# Side-chain changes in a nanobody designed against a DUF4259 protein

The target was a DUF4259 domain-containing protein from Corynebacterium.

Target sequence: MSNWDEFIFSEEDNADFLDELADLDGPDIAGALVDAVNVALREEQSGSVDYSVGLCAATVAAIWCGAPFSTATVADDHPFIRAHIGECPANLQEVALQLMDGEMERREDEEDLEAEGLETFVEALS

Starting nanobody, numbered sequentially along the chain: QVQLVESGGGLVQAGGTLKLSCAASGSISDALFMAWYRQAPGKQRELVASINLDGRTNYADSVKGRFTISKDNAENTLYLRMNSLKPEDTAVYYCKALPEESDEFEQYWGQGTQVTVSS

This is the structural model for those sequences.
């Protein structure tokens, strides 16, 4: 059983998403994260790529809010993850929390046990 | 493993000043994130101030201009200087550290120190 961040960052579409952010500056990265989270909030199917990418974006936001994480190599490959720790914009934090709370509820309702530790990221966003 | 111990809390009159200390049992020089949080009775714990590895700081709007976070890597100590204290600053103050370890970034919390601001 993988930790939440290992689980969510290992998805190929999520790795591609993080790669696309590499050349943006901080405000543009934050904007792209907000957009991805909002797309996921409108998504009807939790198995969709857009939902997964939104969760990936929300996980980066939680790390920026000081969440502990176990994926040092991902944070090294995508330097913006480390660079803005402590600097999560309030609007991003708000929508990321909304999405992650919804994922917590979905996992409880559907008894989804695929990864552990999601609650720690939700706590950092709260 | 890092242990964090807060001190410096107490009772102070409104308008007063306190300096909180958070002594770490290990090096904090490579911590990605260190912060002060506070929790008043019946409320959620909230971020008060943070300092990242590069020394950049952030503050909650409610304390900006009144509180100053700093760290001393040689003493392995995080500080919070609190000026112009208000009764609404009354809370237990907690220190948090996210030190870098080779494979993962564990979070560590102190036990808390009580700050009480009388009107």
């Amino acid at each position: 059983m993988s930790n939440w961040d290992e689980f969510i960052f290992s998805e190929e579409d999520n790795a591609d998403f993080l790669d696309e952010l590499a050349d943006l500056d901080g405000p543009d990265i934050a904007g792209a994260l907000v957009d991805a989270v909002n797309v996921a909030l409108r998504e009807e199917q939790s198995g969709s790529v857009d939902y997964s990418v939104g969760l990936c974006a929300a996980t980066v936001a939680a790390i920026w809010c000081g969440a502990p994480f176990s994926t040092a190599t991902v944070a090294d490959d995508h330097p913006f993850i480390r660079a803005h720790i402590g600097e999560c914009p309030a609007n991003l934090q708000e929508v990321a929390l909304q999405l992650m709370d919804g994922e917590m509820e979905r996992r409880e309702d559907e008894e989804d046990l695929e990864a552990e530790g999601l609650e720690t990221f939700v706590e950092a966003l709260s | 493993q890092v242990q964090l111990v807060e001190s410096g809390g107490g009772l102070v009159q409104a308008g007063g000043t306190l300096k909180l200390s958070c002594a770490a049992s290990g090096s904090i020089s490579d911590a990605l994130f260190m912060a002060w949080y506070r929790q008043a009775p019946g409320k959620q714990r909230e971020l008060v101030a943070s300092i990242n590895l590069d020394g950049r700081t952030n503050y909650a709007d409610s304390v900006k201009g009144r509180f100053t976070i700093s760290k001393d890597n040689a003493e392995n100590t995080l500080y919070l200087r609190m000026n112009s204290l208000k009764p609404e600053d009354t809370a237990v103050y907690y220190c948090k550290a996210l030190p870098e370890e080779s494979d993962e970034f564990e979070q560590y919390w102190g036990q808390g120190t009580q700050v009480t601001v009388s009107s």

All structures and effects on binding were computed, not measured, and reflect a predictive model's judgment of the interface.

Step 1. The change p.Leu32Met replaced a CDR1 leucine that rested against the target's Phe69 and Ile85. It was predicted to destabilize the complex greatly, and the starting sequence remained the working design. The variant could not be placed on the target with confidence. Methionine is also hydrophobic, but its longer, unbranched chain may have fitted this patch less well.

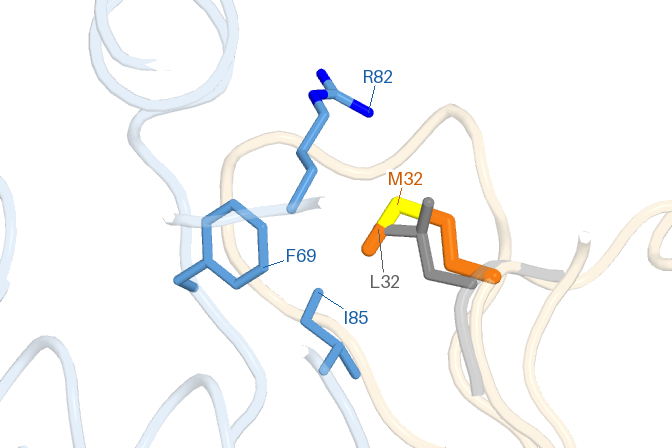
The change p.Leu32Met, overlaid on the earlier pose near target Phe69, Arg82 and Ile85, with the old side chain gray, the new one orange and target residues blue. These views use one predicted model apiece and draw its polar contacts as dashes; the description keeps to bonds found in a majority of the models.

Step 2. In CDR2, p.Asn52Thr altered a residue that only grazed the target's Ile85 and Glu87. The variant ranked far worse and was dropped. Its binding mode was uncertain. Such light contacts did not explain the loss, although threonine's branch near the backbone might have disturbed the loop.

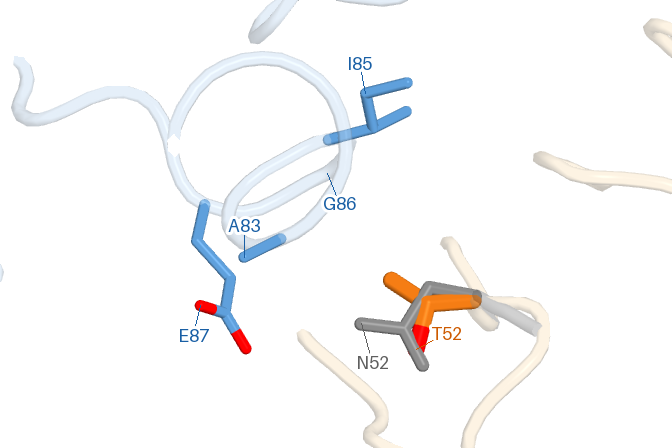
The change p.Asn52Thr, overlaid on the earlier pose near target Ala83, Ile85, Gly86 and Glu87.

Step 3. The pair p.Glu100Ala/p.Phe105His changed CDR3. Glu100 had formed a salt bridge with target Arg82, while Phe105 lay against target Phe69, Ala72 and Arg82 and made a backbone-to-backbone hydrogen bond with Phe69. Together the changes were predicted to be neutral, and the working design stayed as it was. Ala100 had no lasting contact. His105 lost Ala72, but kept both interactions with Phe69 and hydrogen-bonded to Arg82. That bond may have offset the missing salt bridge, though neither change was tested alone.

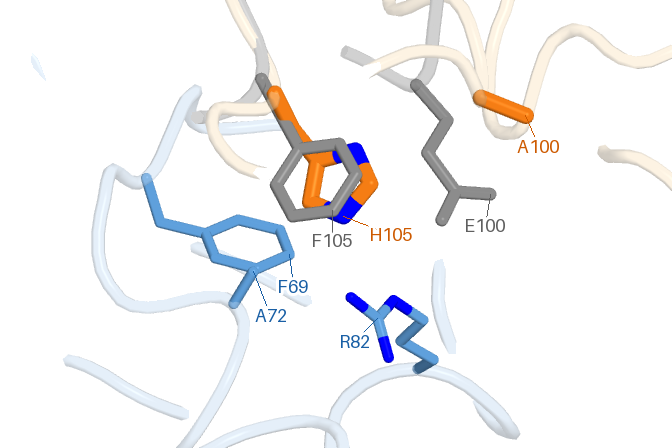
The changes p.Glu100Ala/p.Phe105His, with target Phe69, Ala72 and Arg82.

Step 4. With p.Leu32Thr, a smaller residue took the place of the leucine touching target Phe69 and Ile85. This was a much poorer predicted binder and was not kept. No reliable pose emerged. Threonine's hydroxyl probably suited these nonpolar neighbors badly, since burying it costs hydrogen bonds to water.

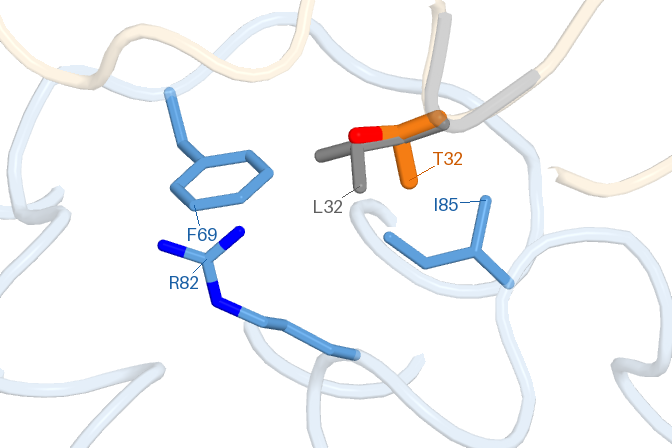
The change p.Leu32Thr, overlaid on the earlier pose near target Phe69, Arg82 and Ile85.

Step 5. The change p.Leu32Phe exchanged the same leucine, beside target Phe69 and Ile85, for an aromatic residue. It came out far behind in the prediction, so leucine stayed. The model found no convincing placement, perhaps because a rigid ring was too bulky for the space.

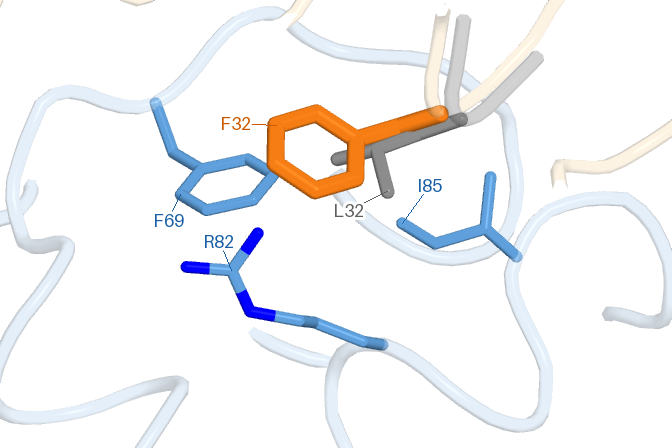
The change p.Leu32Phe, with target Phe69, Arg82 and Ile85.

Step 6. The pair p.Asn52Gly/p.Asp103Glu removed a CDR2 side chain that brushed target Ile85 and Glu87, and lengthened a CDR3 side chain that brushed target Ser70 and Ala72. It was predicted to be strongly deleterious and was discarded. The pose became unreliable. Glycine may have loosened CDR2, but the loss could not be assigned to either change.

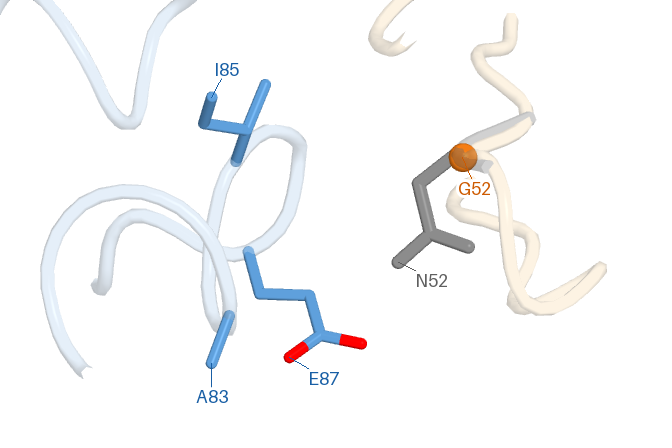
The change p.Asn52Gly, overlaid on the earlier pose near target Ala83, Ile85 and Glu87.

Step 7. In CDR3, p.Gln107Arg put a positive charge in place of a glutamine that leaned on target Pro68. The variant ranked far worse, leaving the working design unchanged. Its position on the target was unresolved. The target is rich in acidic residues, but a longer, charged side chain may have been hard to accommodate beside the proline.

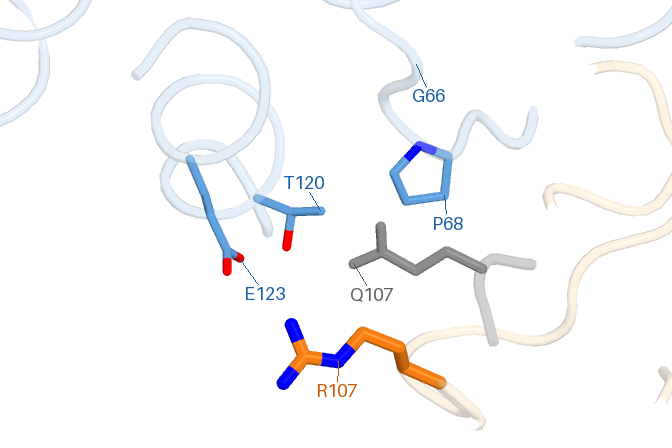
The change p.Gln107Arg, overlaid on the earlier pose near target Gly66, Pro68, Thr120 and Glu123.

Step 8. The change p.Gln107Ala cut the same glutamine, next to target Pro68, back to a methyl group. The prediction put it behind, by less than arginine, and it was set aside. Again there was no dependable pose. Alanine was probably too short to cover the proline ring, suggesting that glutamine's intermediate length mattered.

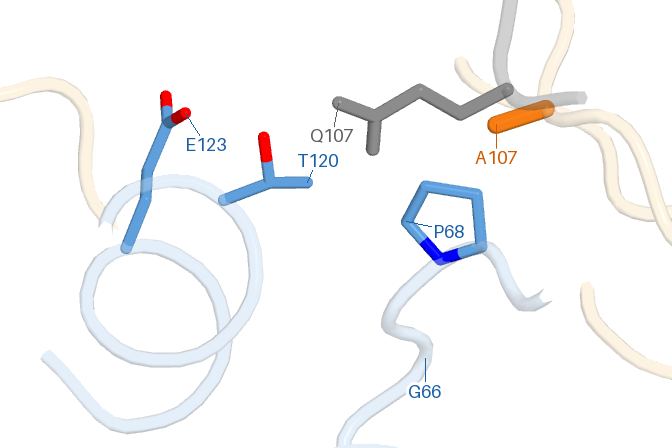
The change p.Gln107Ala, with target Gly66, Pro68, Thr120 and Glu123.

Step 9. The change p.Glu104Thr replaced a CDR3 glutamate that sat against target Ser70. It was predicted to stabilize the complex, and the variant became the working design. Thr104 kept the same partner, so the contacts alone did not explain the gain. Removing a negative charge near an acidic target may have helped, as may a less flexible side chain.

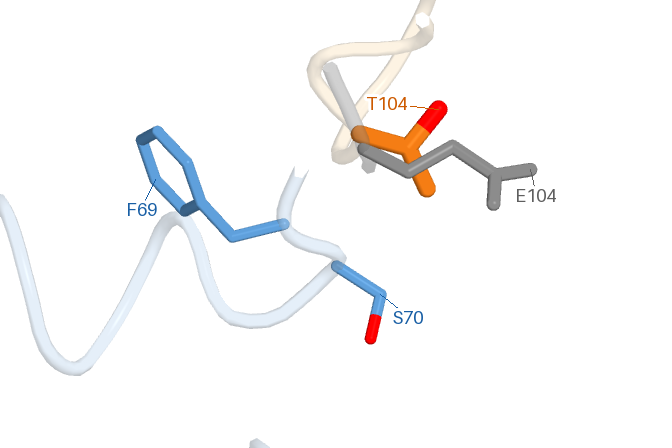
The change p.Glu104Thr, with target Phe69 and Ser70.

Step 10. With Thr104 in place, p.Phe105Gln altered the CDR3 residue that met target Phe69, Ala72 and Arg82 and paired with the backbone of Phe69. The variant was a much poorer predicted binder and was rejected. It had no well-defined pose. Since histidine had been tolerated in step 3, alongside another change, this site probably needed a flat ring and could accept some polarity.

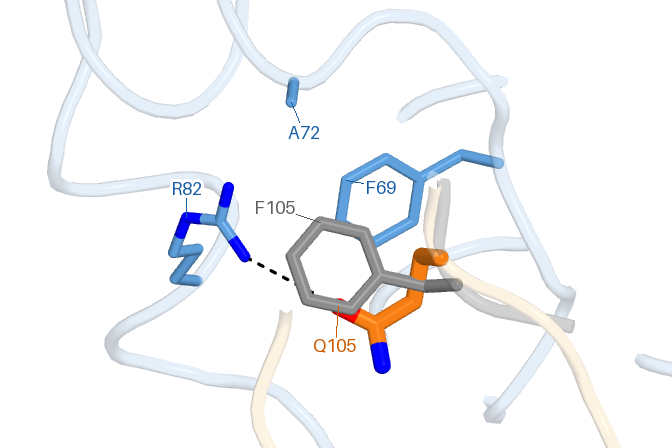
The change p.Phe105Gln, with target Phe69, Ala72 and Arg82.

Step 11. In CDR2, p.Ser50Lys substituted a long, charged residue for a serine in faint contact with target Gly86. It was predicted to destabilize the complex severely, and serine was retained. The model could not settle on an arrangement. There may have been too little room for lysine so near the target's backbone.

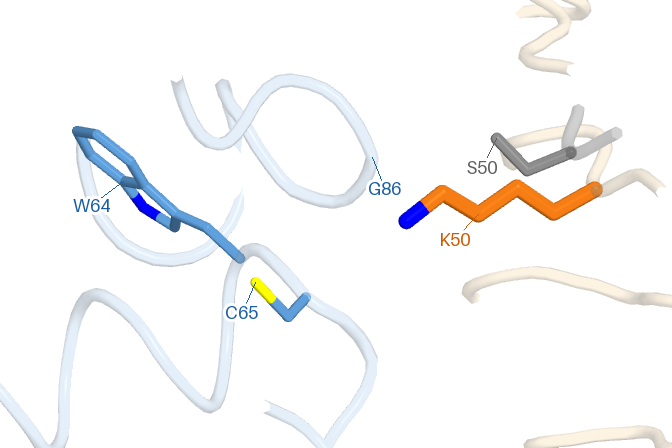
The change p.Ser50Lys, with target Trp64, Cys65 and Gly86.

Step 12. The change p.Phe33Gln replaced a CDR1 ring that covered target Gly66, Ile85 and Gly86. This variant ranked far worse and went no further. No trustworthy pose was obtained. A polar amide was probably a poor partner for the hydrocarbon side chain of Ile85.

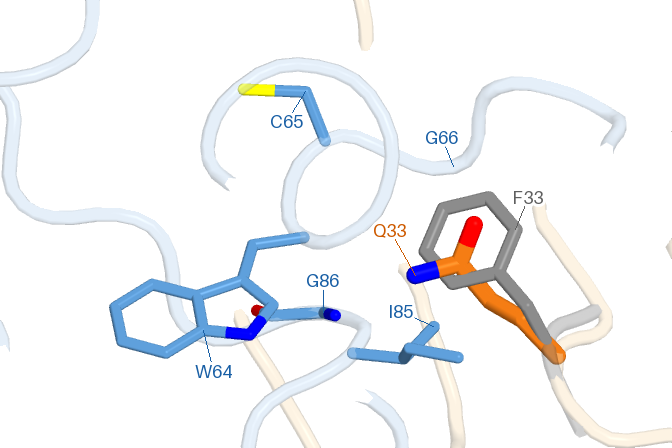
The change p.Phe33Gln, overlaid on the earlier pose near target Trp64, Cys65, Gly66, Ile85 and Gly86.

Step 13. The change p.Phe33Trp enlarged that ring beside target Gly66, Ile85 and Gly86. In the prediction it fell far behind, and the working design kept phenylalanine. Its placement was doubtful. Glycines allow a close approach to the backbone, and the larger indole may have crowded them.

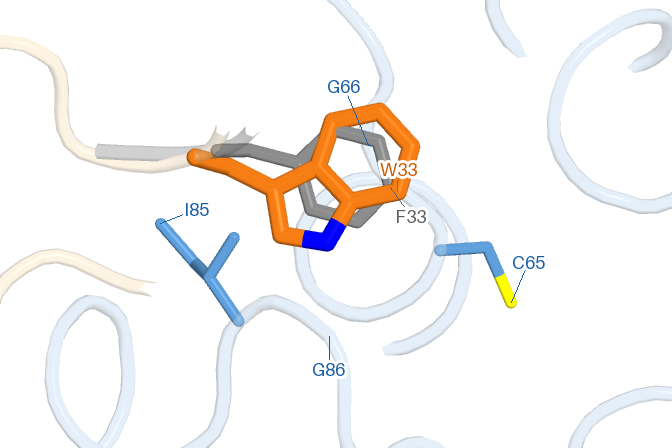
The change p.Phe33Trp, with target Cys65, Gly66, Ile85 and Gly86.

Step 14. In CDR3, p.Leu98Val shortened a leucine that pressed against target Pro68. The change was predicted to be highly deleterious and was not adopted. The complex had no clear geometry. Valine retained the nonpolar character but may have lacked the reach to meet the proline.

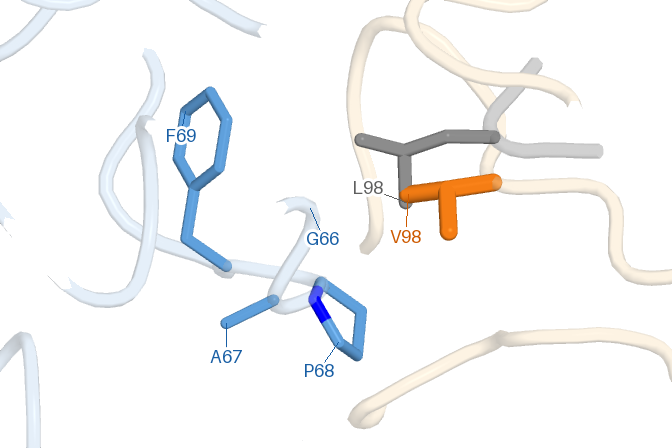
The change p.Leu98Val, with target Gly66, Ala67, Pro68 and Phe69.

Step 15. The pair p.Phe33Leu/p.Ser102Asp changed the CDR1 residue lying over target Gly66, Ile85 and Gly86, together with a CDR3 serine that had no persistent target contact. The variant ranked better and became the working design, with Thr104 retained. Leu33 touched only Ile85, and Asp102 found no regular partner. A smaller nonpolar residue at 33 may have eased the fit, consistent with the glutamine and tryptophan results, but the gain belonged to the pair.

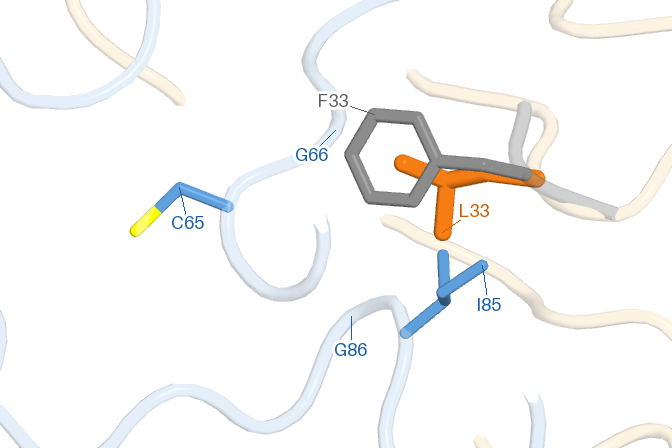
The change p.Phe33Leu, with target Cys65, Gly66, Ile85 and Gly86.

Step 16. The change p.Leu32Val shortened the CDR1 leucine that had originally touched target Phe69 and Ile85. It came out ahead in the prediction and was carried forward. Val32 touched Ile85 but not Phe69. Valine resembles threonine in shape without the hydroxyl, and is smaller than methionine or phenylalanine, so the site appeared to favor a compact hydrocarbon. Those alternatives were tested before the changes at 33, 102 and 104, however, and the new neighbor Leu33 may also have mattered.

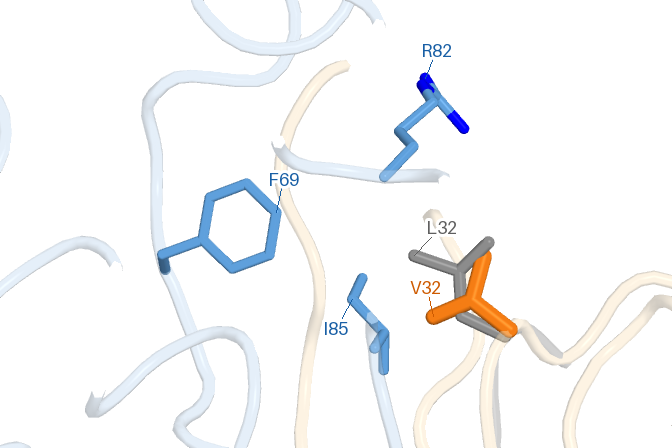
The change p.Leu32Val, with target Phe69, Arg82 and Ile85.

The best design overall carried p.Leu32Val/p.Phe33Leu/p.Ser102Asp/p.Glu104Thr. It was a far better predicted binder than the start, and its interface was modelled with confidence.

Final nanobody: QVQLVESGGGLVQAGGTLKLSCAASGSISDAVLMAWYRQAPGKQRELVASINLDGRTNYADSVKGRFTISKDNAENTLYLRMNSLKPEDTAVYYCKALPEEDDTFEQYWGQGTQVTVSS

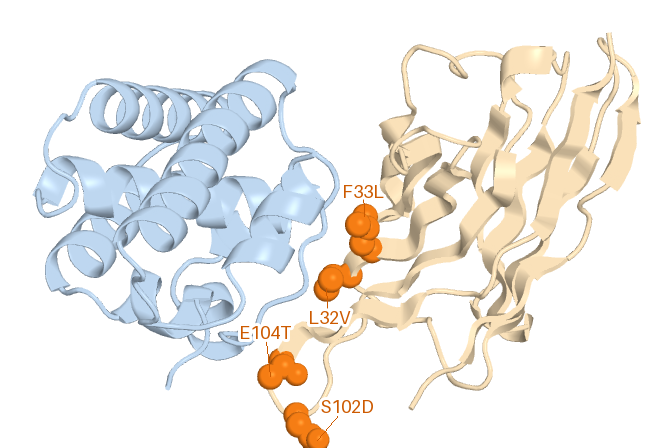
The whole final complex, with the target pale blue, the binder pale orange and the side chains that differ from the start shown as orange spheres.

On this target, the predictions favored close-fitting side chains against two loops. At the target loop spanning Ile85 to Glu87, they favored modest aliphatic residues, the binder's Val32 and Leu33, both on Ile85. The binder's Asn52 hydrogen-bonded to the backbone of Ile85 in the final model, a role that may explain the earlier loss with threonine. Binder Arg56, never varied, formed a salt bridge with target Glu87 and a hydrogen bond to the backbone of target Ala83.

At the target loop spanning Gly66 to Thr71, the predictions favored the reach of the binder's Leu98 and Gln107 over Pro68, and threonine over glutamate at binder position 104 beside Ser70. They also favored a ring at binder position 105, against target Phe69 and the helical Ala72 and Arg82. Hydrogen bonds tied binder Lys96, Asp103 and Phe105 to the backbone of target Gly66, Ala72 and Phe69, respectively. Binder Glu100 paired with target Arg82, though that salt bridge appeared dispensable with histidine at 105.

In the binder, the predictions argued against polar or bulkier residues at 32 and 33, shorter ones at 98 and 107, long positive side chains at 50 and 107, and loss of the ring at 105.